The surface that the binder covered on archaemetzincin, from Methanomicrobiales, combined an exposed strand edge, the loop leading into it and a neighbouring cluster of histidines. All structures and binding effects described here came from computation rather than measurement.

Target sequence: MSIILIPIGKVNPADITMLEEPLEAVFSRAVVTGKRIALPAAARNAARNQYDAEVMLEFLSLSGETAGYDRVLGVTDVDLYLPGMNFVFGLAGRRNAVISLHRLRQSFYGLPEDTEVFRRRAVVEAVHELGHTFGLSHCEDPRCVMHFSNTIAETDRKGPAFWTVCHPRVKTGEAGRR

Starting 69-residue minibinder: QYVVDVIRRADVRVDVSLDELPDGYVRVSVDLTRNGLTAHQIEVVRVRGEYVNVIIGPDVQIIVRRARR

At the outset, the binder's fourth strand paired with the target's backbone, Thr38 bonding to Ala92 and His40 to Phe89 and Gly90. Binder Asp31 hydrogen-bonded to target His128 and His132. Each design was made from the best so far, the incumbent, and compared with it.

The first design changed binder Asp15 to Leu, which looked like a non-event for predicted binding. On the second strand, the aspartate had only grazed target His138 and Phe148. Leucine settled against Phe148, and binder Leu18 and Glu20 found contacts nearby, but these brought no advantage, and the starting design stayed.

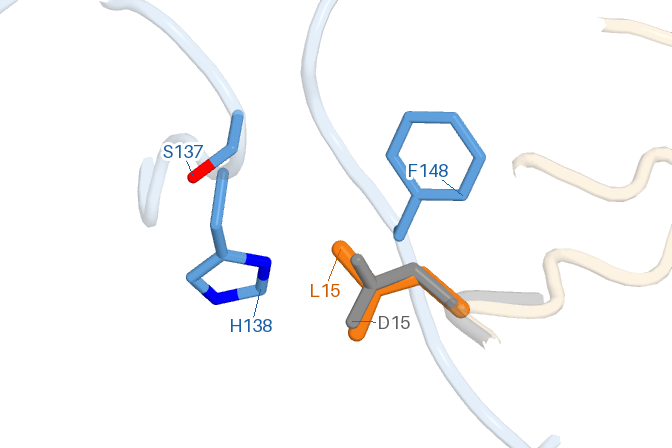
Asp15 to Leu near target His138 and Phe148, with the old side chain gray, the new one orange and target residues blue. Only one of the repeated predictions is pictured each time, with dashes for its possible hydrogen bonds; the description keeps to bonds found in a majority of the models.

Binder Leu18 to Met with Asp31 to Glu was expected to come out behind the incumbent. No reliable pose emerged. Leu18 had lacked a lasting contact, whereas Asp31, on the third strand, had bonded to target His128 and His132. A longer acid may have overshot those histidines, though the mutations were not tested separately.

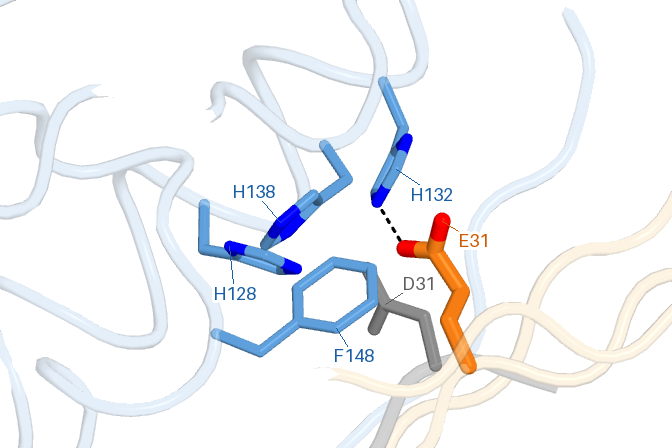
Asp31 to Glu beside target His128, His132, His138 and Phe148.

With binder Ser29 to Asp, the modelled interaction gained strength. The third-strand serine had had no regular partner, but aspartate hydrogen-bonded to target His138, plausibly because a carboxylate is a good acceptor for histidine. The pose shifted, bringing binder Leu21 against target Arg157 and binder Arg27 near that same positive charge. This design became the incumbent.

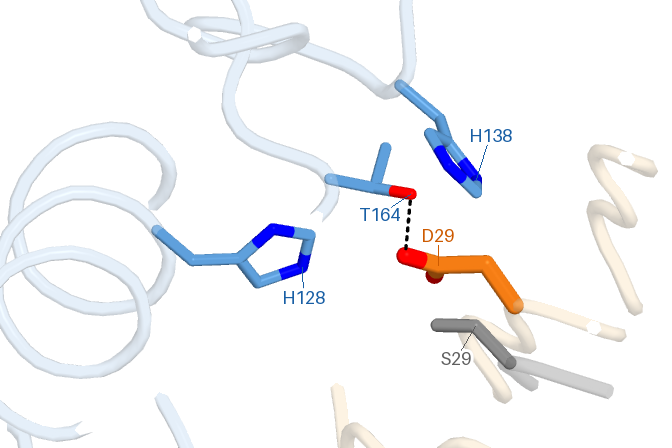
Ser29 to Asp with target His128, His138 and Thr164.

Under binder Arg27 to Pro, predicted binding was far worse. The mutation removed the positive charge near target Arg157, yet left no dependable pose. Proline lacks a backbone amide hydrogen and fits poorly within a sheet, so it probably disrupted the third strand.

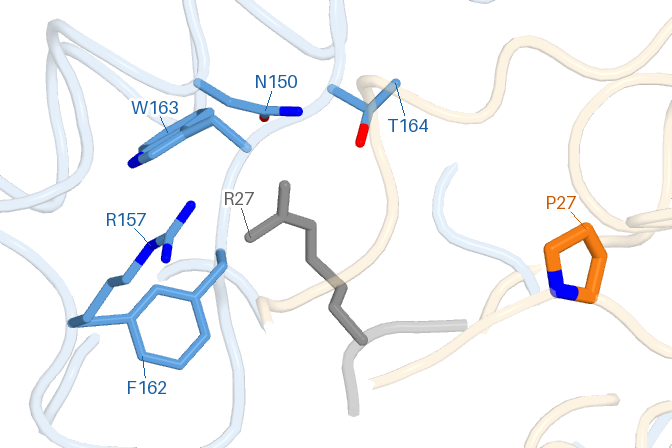
Arg27 to Pro, laid onto the earlier pose, near target Asn150, Arg157 and Trp163.

For binder His40 to Gln, the prediction was a large loss of affinity. Glutamine kept the backbone bonds to target Phe89 and Gly90 and still touched His128, but lost the histidine's hydrogen bond and packing with Glu125. The pose moved, and a new bond from binder Asp31 to target His138 did not compensate. Strand pairing alone was apparently insufficient.

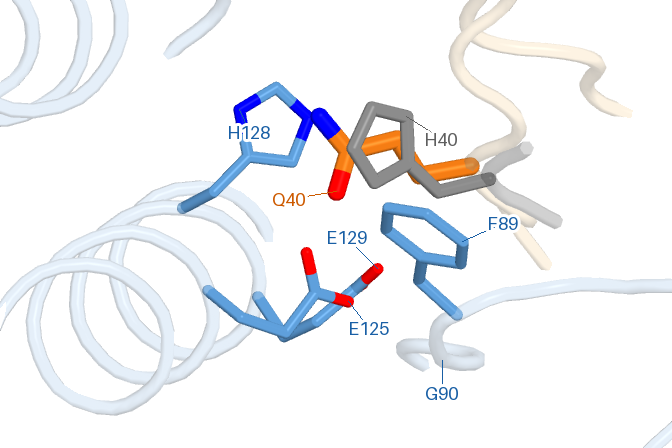
His40 to Gln among target Phe89, Gly90, Glu125 and His128.

After binder Ala39 to Glu, computed affinity was much lower. The fourth-strand alanine had nestled against target Met85 and Val88, and with glutamate the complex could not be placed with confidence. A long, charged side chain probably suited neither the space nor its nonpolar lining.

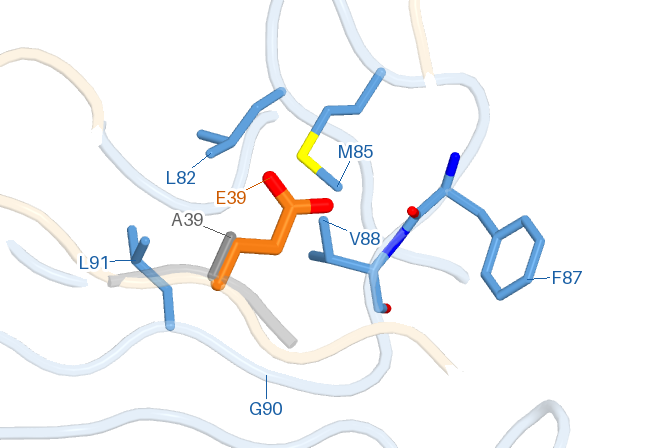
Ala39 to Glu, overlaid on the earlier pose, by target Met85, Val88 and Leu91.

Binder His40 to Asp together with Val44 to Arg read as a heavy loss for predicted binding. No trustworthy pose remained. Val44 had held no stable contact, while aspartate at position 40 would have put a negative charge near target Glu125. Repulsion was a plausible cause, though the arginine may have contributed.

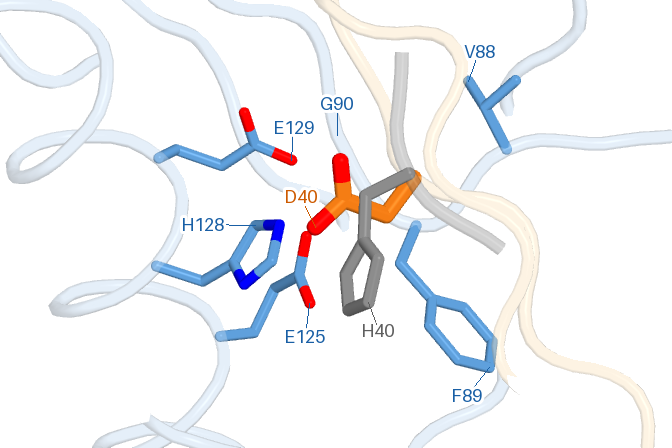
His40 to Asp, placed on the earlier pose, near target Glu125, His128 and Glu129.

The design pairing binder Arg27 to Ala with Gln41 to Leu was predicted to finish ahead of the incumbent. Alanine removed the like charge near target Arg157. On the fourth strand, leucine gave up glutamine's bond to the backbone of target Phe87 but still lay against that residue. As the pose adjusted, binder Asp31 bonded to target His138 and Asp59 to the Gly84 backbone, while Ile56 left Met85. Less repulsion or a better nonpolar match could each have helped, and both mutations were carried forward.

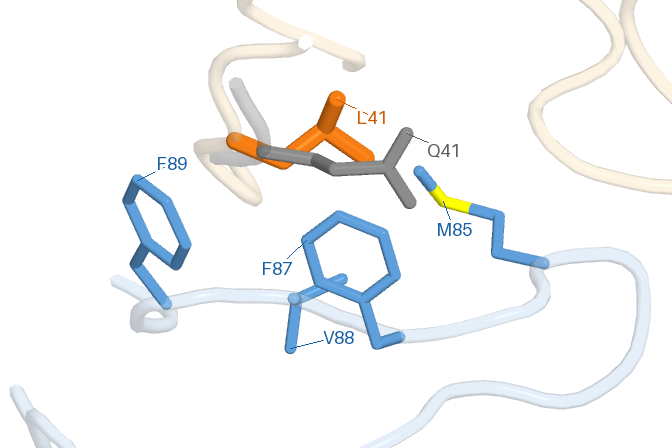
Gln41 to Leu beside target Met85, Phe87 and Val88.

With binder Pro22 to Tyr and Asp29 to Asn, the modelled interaction kept about the incumbent's strength. Tyrosine reached the backbone of target Gly159 with a hydrogen bond, where proline had had no partner. Asparagine lost the bond to His138, as did binder Asp31 in the shifted pose. Gains and losses may have cancelled, and neither mutation was kept.

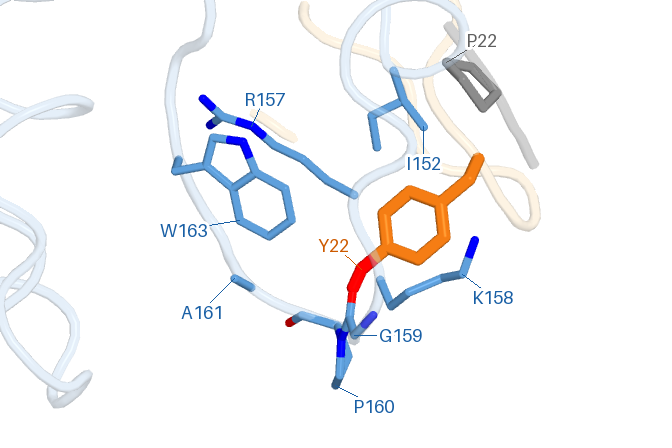
Pro22 to Tyr near target Arg157, Gly159 and Pro160.

Under binder Ala39 to Val, computed binding was much worse. Alanine had rested on target Val88, but valine yielded no convincing pose. Since valine is nonpolar and comfortable in strands, this result and the earlier glutamate together suggested a limit on size.

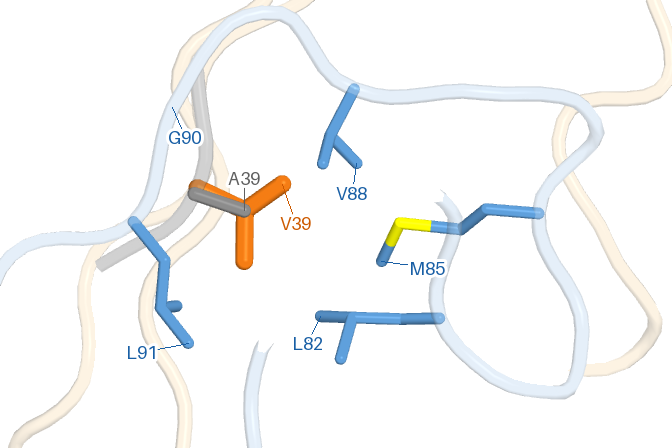
Ala39 to Val among target Leu82, Met85, Val88 and Leu91.

Binder Asp31 to His brought a predicted loss of affinity. Aspartate had bonded to target His128, His132 and His138, whereas histidine held only His128. The pose shifted, and binder Ser17 and Asp29 also lost touch with His138. A compact carboxylate seemed to suit this cluster better than another ring.

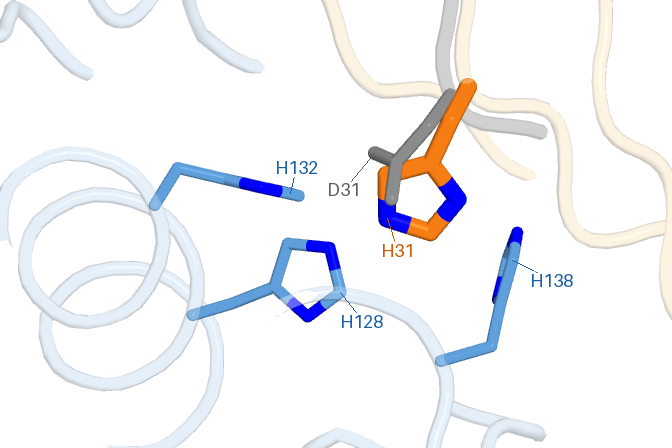
Asp31 to His facing target His128, His132 and His138.

After binder His40 to Tyr, expected affinity was far lower. No credible pose replaced the one in which histidine had bonded to target Glu125 and leaned on His128. The larger ring probably could not reproduce that fit.

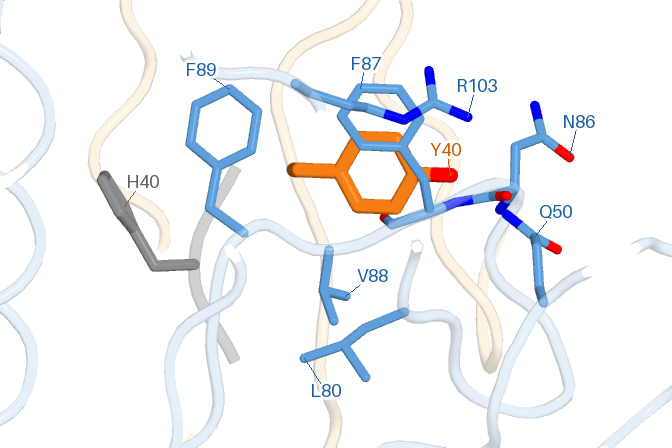
His40 to Tyr, superimposed on the earlier pose, near target Phe87, Val88 and Phe89.

Binder Val28 to Leu looked like a gain for predicted binding. The third-strand valine had made no persistent contact, and leucine only brushed target Phe148, while binder Val12 picked up a contact with Met85. These small changes did not clearly explain the gain. The design became the incumbent.

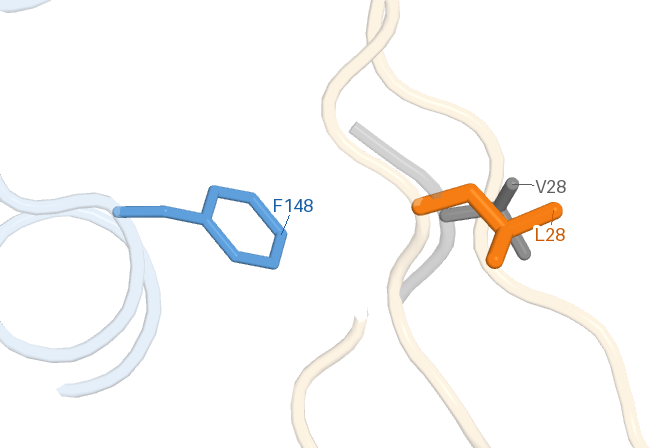
Val28 to Leu near target Phe148, with the old binder laid onto the new pose.

Binder Tyr25 to Arg was expected to come out level with the incumbent. Tyrosine had had no consistent partner, and arginine merely skimmed target Trp163 and Thr164. In the shifted pose, binder Ile42 met Trp163, while Asp29 lost its bond to His138 and its contact with Phe148. The incumbent stayed.

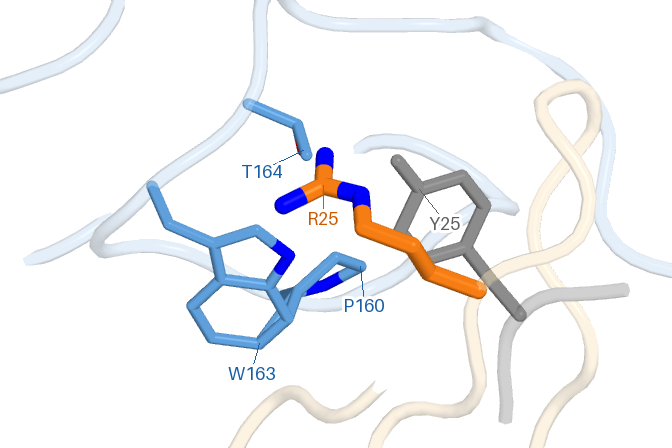
Tyr25 to Arg near target Pro160, Trp163 and Thr164.

With binder Arg48 to Trp, the computed interaction held its strength. Neither side chain engaged the target from this loop, and a new contact between binder Ile42 and target Trp163 made no evident difference. The mutation was not adopted.

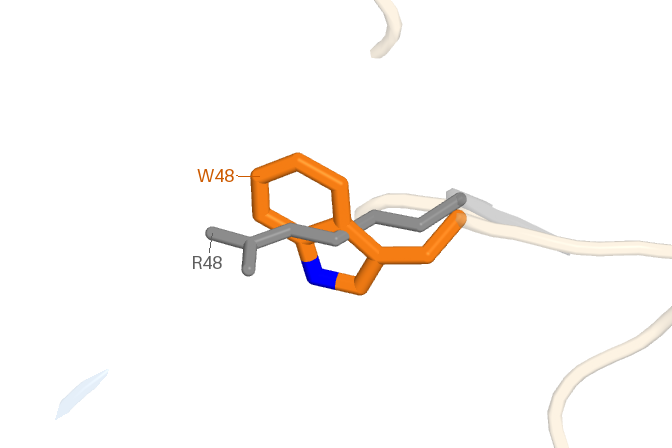
Arg48 to Trp, with the old binder laid onto the new pose and no target residue close enough to draw.

Under binder Arg48 to Glu, predicted binding was essentially unaffected. Glutamate likewise found no lasting partner, so the loop position seemed indifferent to charge. Binder Asp29 lost its bond to target His138 without apparent cost, suggesting that this bond was dispensable by itself. The incumbent was retained.

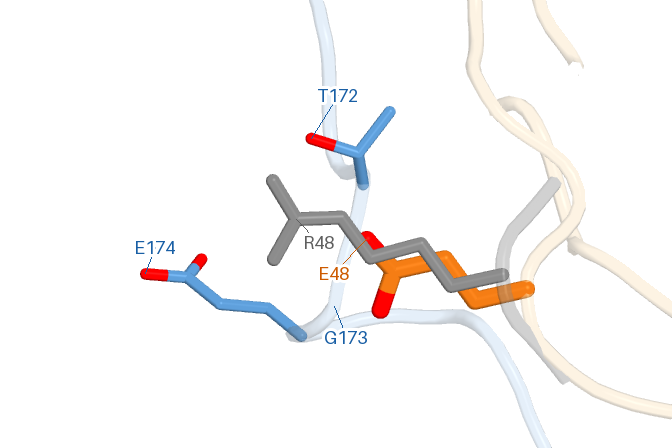
Arg48 to Glu with target Thr172, Gly173 and Glu174.

The best design carried Arg27 to Ala, Val28 to Leu, Ser29 to Asp and Gln41 to Leu. It was predicted to bind far better than the start, with a confidently modelled interface.

Final sequence: QYVVDVIRRADVRVDVSLDELPDGYVALDVDLTRNGLTAHLIEVVRVRGEYVNVIIGPDVQIIVRRARR

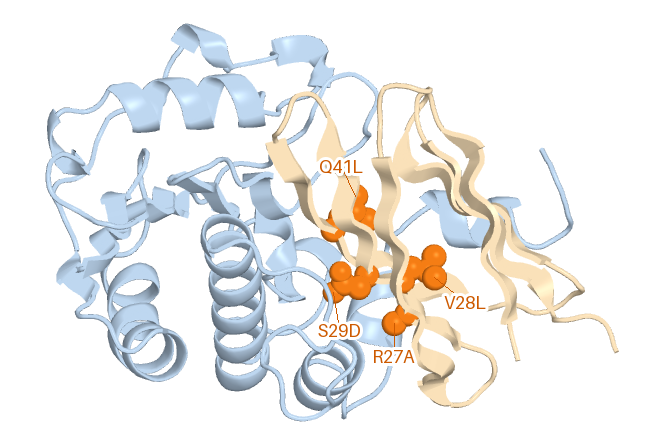
The final complex, with the target pale blue, the binder pale orange and side chains that differ from the start shown as orange spheres.

Overall, the predictions favored a binder strand paired with target Phe89, Gly90 and Ala92, carrying a small alanine at position 39 against Val88 and histidine at 40 to meet Glu125 and His128. They favored short acids facing the target's histidines: Asp31, and Asp29, whose own hydrogen bond appeared less critical. Leucine at 28 helped for unclear reasons, while leucine at 41, against target Phe87, and a neutral residue at 27 were supported only as a pair. The changes to avoid were enlarging Ala39, replacing His40 or Asp31, and putting proline at 27. The substitutions tried at binder positions 15, 25 and 48 offered no predicted benefit.